Changing a nanobody against a PepSY-like protein

The target is the putative beta-lactamase-inhibitor-like PepSY-like domain-containing protein from Duncaniella dubosii.

Target sequence: MTGASSYDVLFASGLEIDFDADGNWTDVDAPRGKVLPAGIVPLEIEEQLPDLSTTTGVNEISRDIYGYELELINGQELAFDTTYKFLGFLD

Starting nanobody, numbered sequentially: QVQLQESGGGLVQPGGSLRLSCAASGSISSFLYTGWYRQAPGKQRELVAAILGDGRTAYADSVKGRFTISRDNAKNTVYLQMNSLKPEDTAVYYCTARDASTHVEYWGQGTQVTVSS

Folding the sequences together gives this model.
Amino acid sequence: MTGASSYDVLFASGLEIDFDADGNWTDVDAPRGKVLPAGIVPLEIEEQLPDLSTTTGVNEISRDIYGYELELINGQELAFDTTYKFLGFLD
Amino acid sequence: QVQLQESGGGLVQPGGSLRLSCAASGSISSFLYTGWYRQAPGKQRELVAAILGDGRTAYADSVKGRFTISRDNAKNTVYLQMNSLKPEDTAVYYCTARDASTHVEYWGQGTQVTVSS
Repeated sequence: MTGASSYDVLFASGLEIDFDADGNWTDVDAPRGKVLPAGIVPLEIEEQLPDLSTTTGVNEISRDIYGYELELINGQELAFDTTYKFLGFLD
Repeated sequence: QVQLQESGGGLVQPGGSLRLSCAASGSISSFLYTGWYRQAPGKQRELVAAILGDGRTAYADSVKGRFTISRDNAKNTVYLQMNSLKPEDTAVYYCTARDASTHVEYWGQGTQVTVSS
């Protein structure tokens, strides 16, 4: 990460948001064992979760130029592209 | 316009292996991802595996541990190594890719995989 900055903000609730040098969020983490607040995961992704997992509880979402990654409460990691298309469980 | 050509399908007994190839007419380093989907008769097309532009790999739960996606950038080719094949893997397998700059999605014509005793 030489030559780039990143910042994080820790909320009183325990929610943490990481940002890139341009101020765009890259990661949103709930405290261990907790789900993210409503409105953080894109609706188009949320709507797919019942068909993809036995749990819809999302602990963390991150994004980059390739798309989105979700970590579920059960530890599964899911990948989606920039158009919210499911790409599979990360290896 | 990018063209994707699958090869390597065929008939194989349960427990056998096949390796599918997807040759691209352009540089595969320009894709956000390249992936494999499959469609059995009467079923919806479903994800099998994807390899992202940075090399991360992802799999459908039903194939994880049995299938491996990989790429050879010099040959502009993505591979799907399919081991421990089951009759349930019988389908037409399609290669797909998404261009990083236009976000256009491309699909191959498909290759048949049949797993039968």

All structures and binding outcomes here are computed predictions, and none comes from a measurement.

The first mutant changes R to K at position 56, in the binder's CDR2, and computed binding goes down sharply. In the starting design, R56 forms salt bridges with target D64 and E69, whereas the mutant has no reliable placement on the target. Lysine keeps the positive charge, so arginine's longer reach and broad, hydrogen-bonding tip probably matter. The starting design remains the current lead.

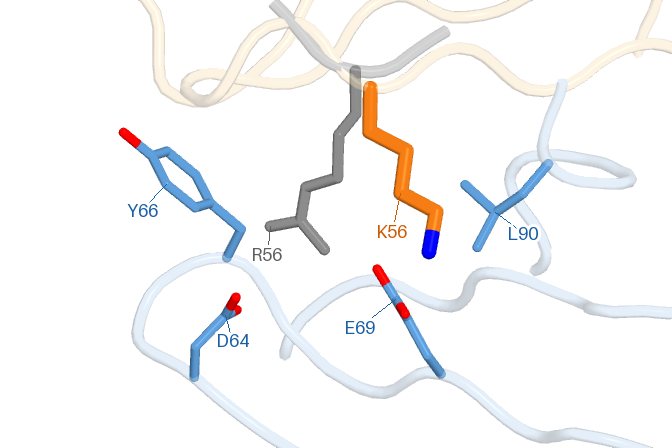
R to K at position 56, overlaid on the earlier pose, with the old side chain gray, the new one orange and target D64, Y66, E69 and L90 blue. These views use one predicted model apiece and draw its polar contacts as dashes; only those that persist from model to model count as bonds in the text.

Changing L to R at position 32 in CDR1 and Y to R at position 59 in CDR2 greatly reduces predicted binding. In the current lead, L32 rests against target Y66, while Y59 lies against target D91 and shares a backbone hydrogen bond with target F89. The model finds no convincing complex with the two arginines, and either could be responsible.

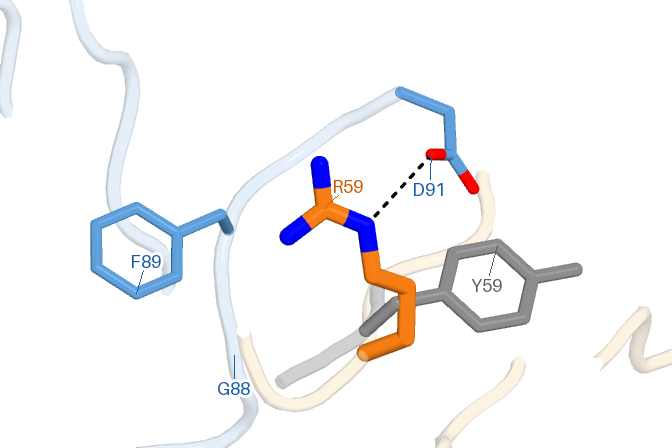
Y to R at position 59, with target G88, F89 and D91.

With Y to T at position 59 alone, the nanobody is far less likely to bind, by the model. Threonine could in principle keep the backbone bond to target F89, yet the mutant's placement is uncertain. This suggests that the tyrosine side chain matters, perhaps through its contact with target D91.

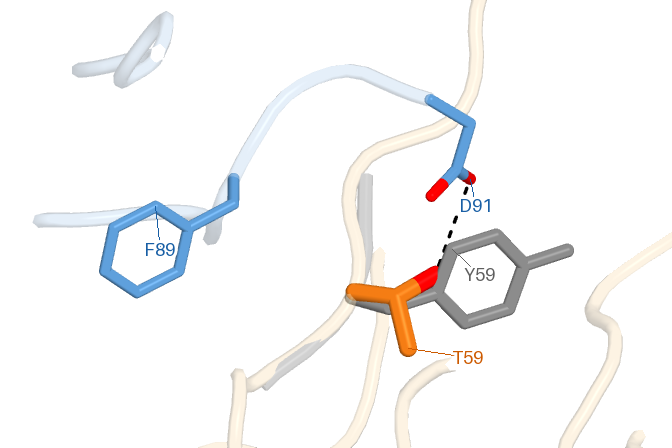
Y to T at position 59, beside target F89 and D91.

The next mutant combines G to Y at position 53 in CDR2 with R to Q at position 98 in CDR3. Computed binding falls steeply. Binder G53 only grazes target Y66, and binder R98 forms a salt bridge with target D81 while sitting near the like-charged target K85. Added bulk or lost charge could be the cause, but there is no dependable structure to distinguish them.

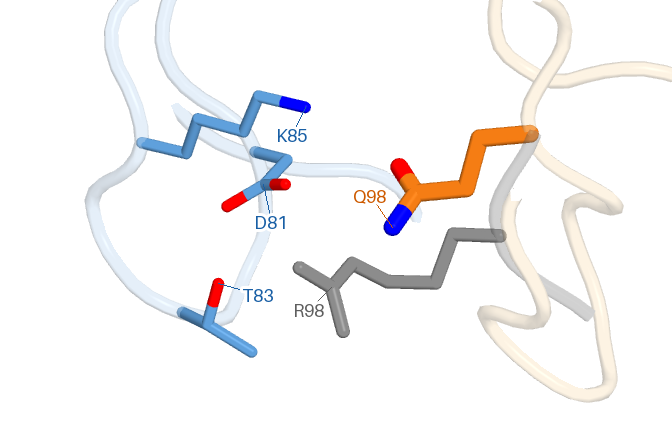
R to Q at position 98, with target D81, T83 and K85.

Predicted binding is much reduced by R to L at position 56 together with R to N at position 98. Neither neutral replacement can form the arginines' salt bridges to target D64, E69 and D81, and the model cannot settle on a complex. Removing two positive charges probably suits this acidic surface poorly, though their separate effects are unknown.

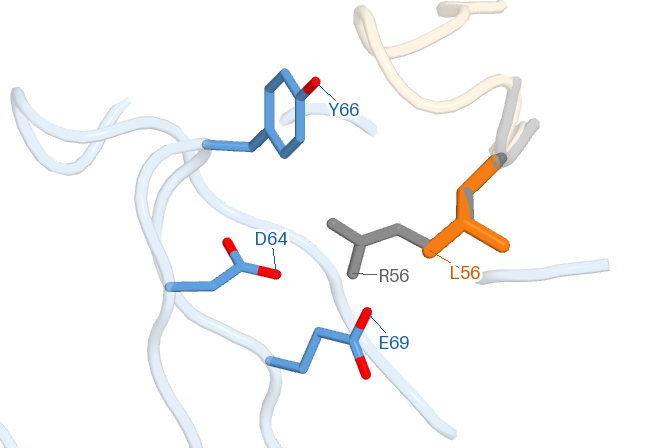
R to L at position 56, overlaid on the earlier pose near target D64, Y66 and E69.

When A to M at position 58 in CDR2 joins E to Q at position 105 in CDR3, computed binding drops a long way. The current lead's small A58 fits against G88 and L90 on a target strand, and its E105 pairs with target K85. The mutant has no clear binding arrangement. Methionine may crowd the strand, glutamine gives up the charge pair, and either could explain the loss.

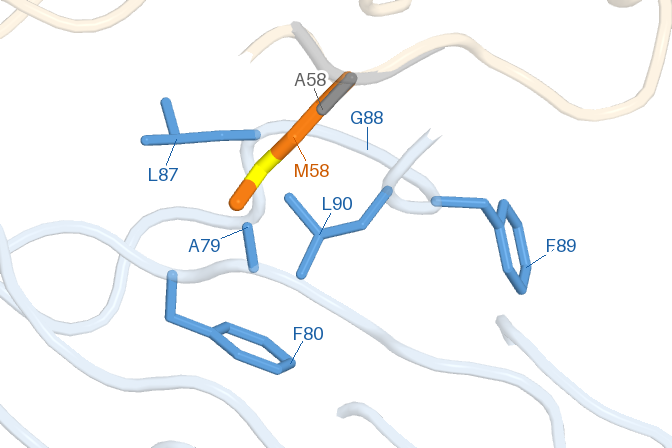
A to M at position 58, overlaid on the earlier pose with target A79, F80, L87, G88, F89 and L90.

A single change, Y to R at position 33 in CDR1, makes the design much less likely to bind, by the model. Binder Y33 hydrogen-bonds to target D81 and presses against both it and target L87. Arginine might seem a natural partner for aspartate, but no trustworthy complex emerges. Opposite charge apparently cannot replace the fit of the ring and its hydroxyl.

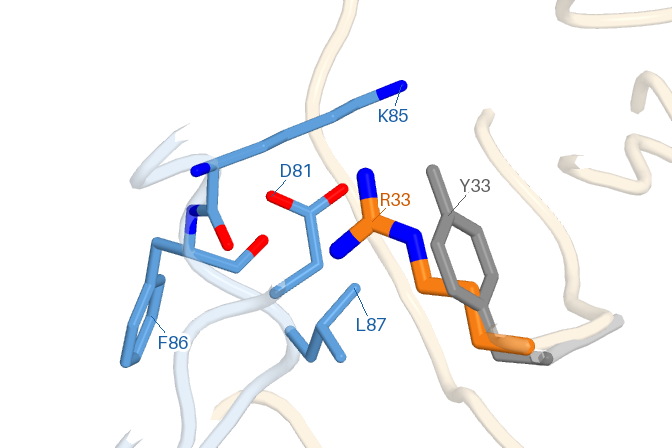
Y to R at position 33, overlaid on the earlier pose beside target D81, K85, F86 and L87.

After T to S at position 57 in CDR2, predicted binding is reduced. The backbone hydrogen bond to target D91 survives, but the neighbouring binder R56 loses its salt bridge to target D64. Threonine's branched side chain favors an extended backbone, so it may help hold this stretch in shape.

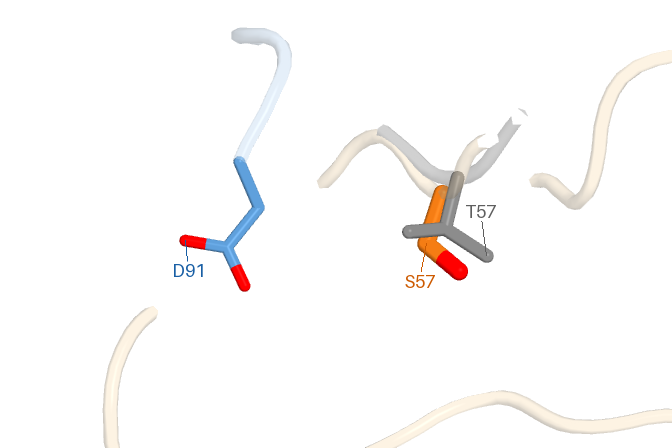
T to S at position 57, next to target D91.

Pairing Y to K at position 33 with A to Y at position 58 sends computed binding far down. Lysine removes the ring that meets target D81 and L87, while tyrosine puts a large ring where alanine sits close to target G88 and L90. Both are plausible causes, and the modelled complex is too uncertain to separate them.

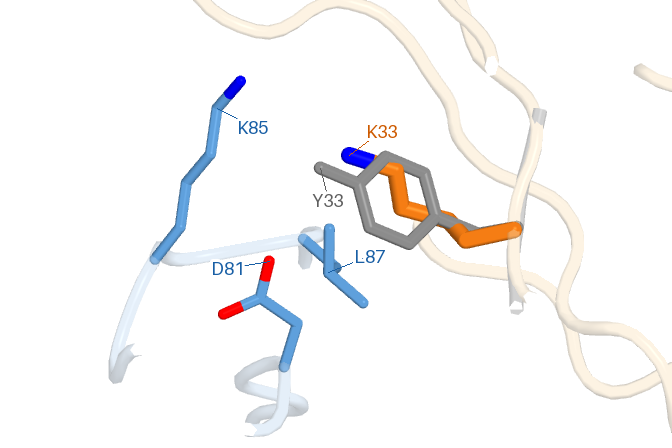
Y to K at position 33, overlaid on the earlier pose with target D81, K85 and L87.

A mutant with L to V at position 32 and R to K at position 56 is far less likely to bind, by the model. It has no well-defined position on the target. Valine may fall short of target Y66, but the lysine facing target D64 and E69 causes a large loss by itself, so this says little about valine.

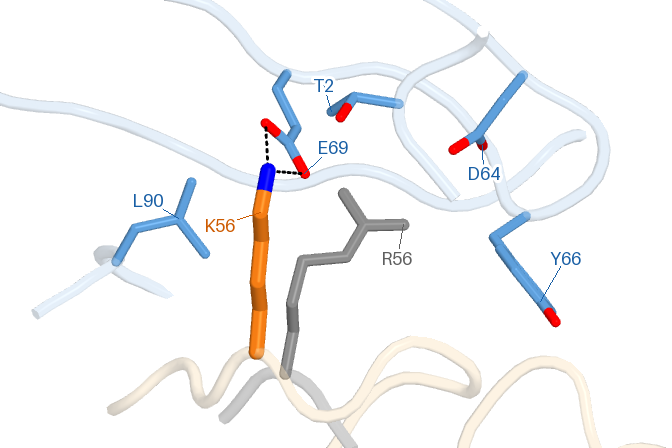
R to K at position 56, with target T2, D64, Y66, E69 and L90.

With R to Y at position 56 and T to W at position 57, predicted binding is severely reduced. Tyrosine cannot reproduce the salt bridges to target D64 and E69, and bulky tryptophan may disturb the backbone pairing with target D91. These remain inferences, since the model cannot place the mutant reliably.

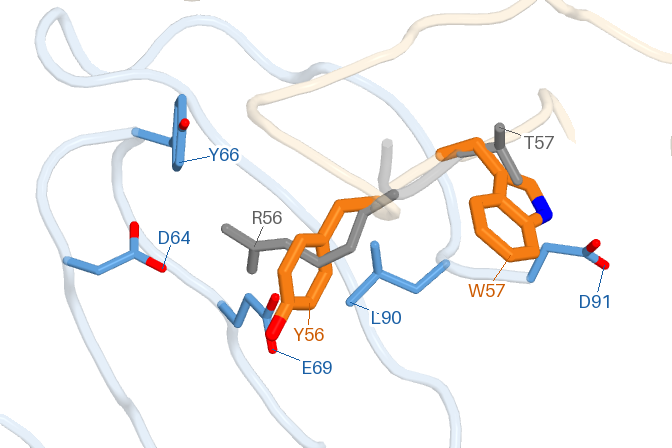
R to Y at position 56 and T to W at position 57, overlaid on the earlier pose with target D64, Y66, E69, L90 and D91.

Next come T to V at position 34 in CDR1 and A to V at position 58, and computed binding goes down heavily. Binder T34 has no consistent target contact, whereas A58 meets target G88 and L90. No credible complex forms. Every larger residue tried at position 58 accompanies a loss, hinting at limited room, but each comes with another change.

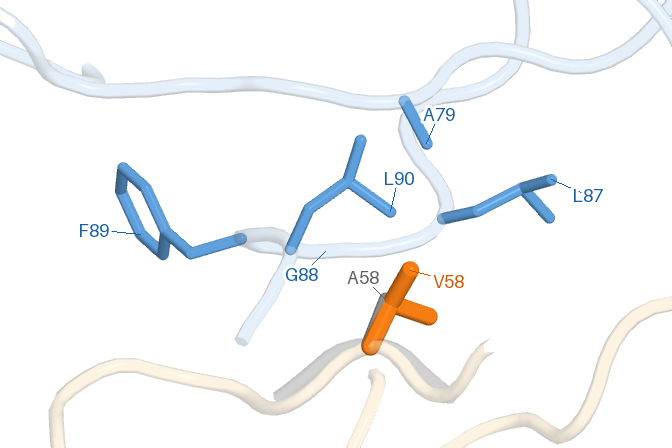
A to V at position 58, among target A79, L87, G88, F89 and L90.

Changing D to N at position 54 in CDR2 and H to Y at position 103 in CDR3 improves predicted binding. Binder D54 lies against target Y66 with its negative charge close to target D64. Neutral N54 instead hydrogen-bonds to target D64 and E69. Position 103 only brushes target T82 before and after, so relief of repulsion is a plausible explanation, although neither change is tested alone.

Nearby contacts shift too. Binder R56 trades its salt bridge with target D64 for one with target E77. Binder L32 gains contact with target I65, and target L87 gains contact with binder L52 while drawing away from binder A50. This mutant becomes the current lead, carrying both changes forward.

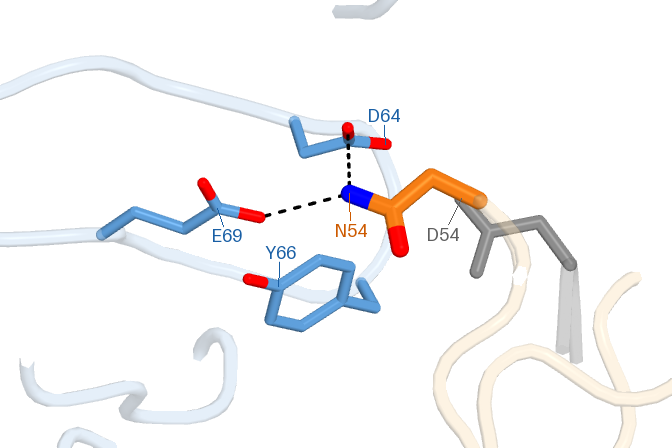
D to N at position 54, with target D64, Y66 and E69.

On this background, Y to D at position 33 lowers computed binding drastically. Aspartate removes the ring that covers target L87 and would set a negative charge beside target D81, tyrosine's hydrogen-bond partner. The mutant cannot be placed with confidence, again suggesting that the site depends on tyrosine's shape and chemistry.

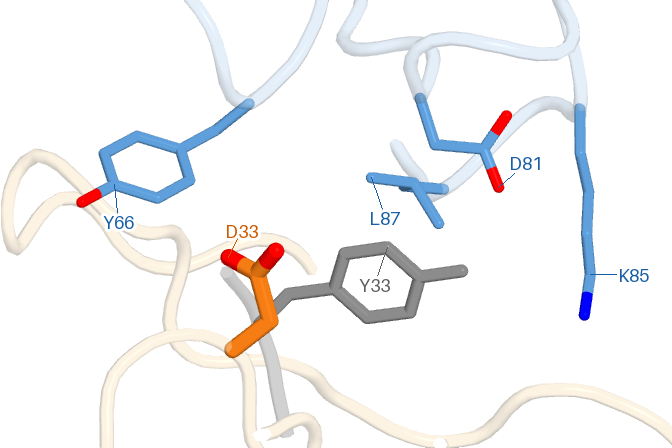
Y to D at position 33, near target Y66, D81, K85 and L87.

With G to S at position 53, the nanobody is more likely to bind, by the model. Glycine skims target Y66, and serine lightly touches the target loop at D64, I65 and Y66, while binder L52 loses its contact with target L87. These contacts do not clearly explain the gain. A small side chain may steady CDR2 without the bulk of the tyrosine tried earlier. S53 joins the current lead.

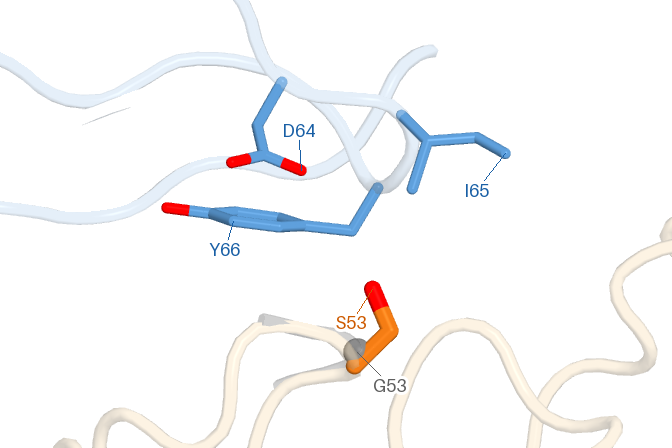
G to S at position 53, beside target D64, I65 and Y66.

The next mutant changes A to F at position 50 in CDR2 and V to T at position 104 in CDR3. Computed binding goes up. Alanine hardly reaches target L87, whereas phenylalanine lies against it, a good match between hydrophobic side chains. Neither residue at position 104 contacts the target consistently, though an indirect effect is possible. The gain comes despite binder R98 losing its salt bridge to target D81. Both changes enter the current lead.

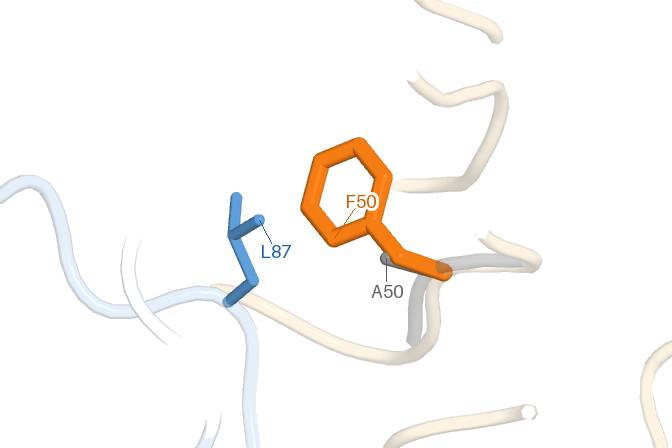
A to F at position 50, with target L87.

Combining Y to G at position 33 with S to G at position 53 leaves predicted binding greatly reduced. The first change strips away the side chain that meets target D81 and L87, and the second undoes the favorable serine beside the target loop. Both add flexibility, and the model yields no dependable complex.

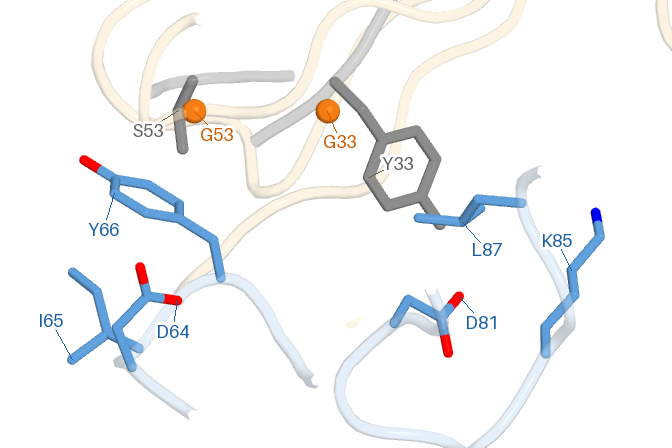
Y to G at position 33 and S to G at position 53, with target D64, I65, Y66, D81, K85 and L87.

When F to A at position 50 accompanies S to E at position 101 in CDR3, computed binding goes down. Position 50 again makes only faint contact with target L87, and position 101 has no lasting target contact in either form. Binder R98 regains its salt bridge to target D81 without rescuing the result. This supports a role for F50, though it does not isolate one. The current lead stays.

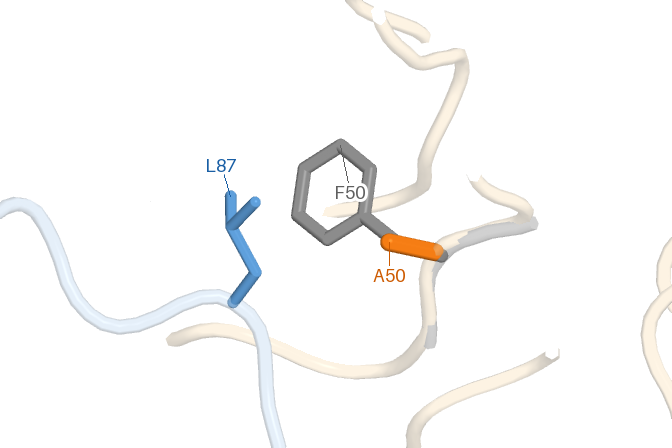
F to A at position 50, with target L87.

The best design overall carries A to F at position 50, G to S at position 53, D to N at position 54, H to Y at position 103 and V to T at position 104. Its predicted binding is greatly improved over the start, and its interface is modelled with confidence.

Final sequence: QVQLQESGGGLVQPGGSLRLSCAASGSISSFLYTGWYRQAPGKQRELVAFILSNGRTAYADSVKGRFTISRDNAKNTVYLQMNSLKPEDTAVYYCTARDASTYTEYWGQGTQVTVSS

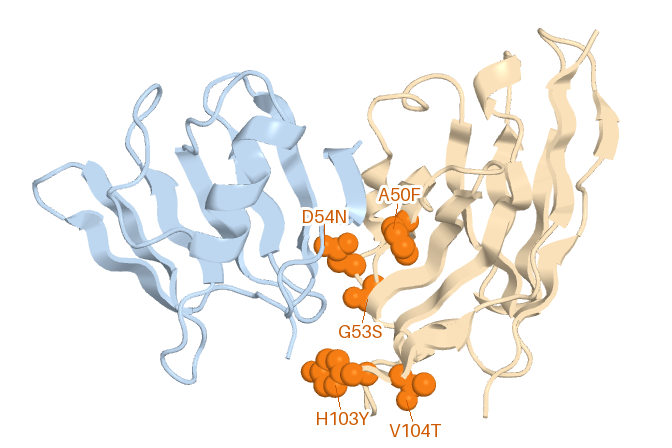
The whole final complex, with the target pale blue, the binder pale orange and side chains that differ from the start as orange spheres.

The predictions favor a binder that meets this target's acidic patch with arginine at position 56, pairing with target E69 and E77, and a neutral hydrogen-bonding asparagine at position 54. They favor a small serine at position 53 and tyrosine at position 33, which spans target D81 and L87. In the best design, hydrophobic side chains cover the nonpolar surface: binder L47 and F50 meet target L87, while binder L32 and L52 meet target Y66.

They also favor keeping binder T57, A58 and Y59, a branched, a small and an aromatic residue, along target G88 to D91, where the two backbones hydrogen-bond. The binder's framework residues D61 and K64 add contacts to that stretch, and its E105 pairs with target K85. The salt bridge from binder R98 appears dispensable. By the model, the clearest things to avoid are replacing binder Y33, R56 or Y59 and trimming T57 to serine. Negative charge at position 54 and extra bulk at position 58 also look unfavorable, though that evidence comes only from paired changes.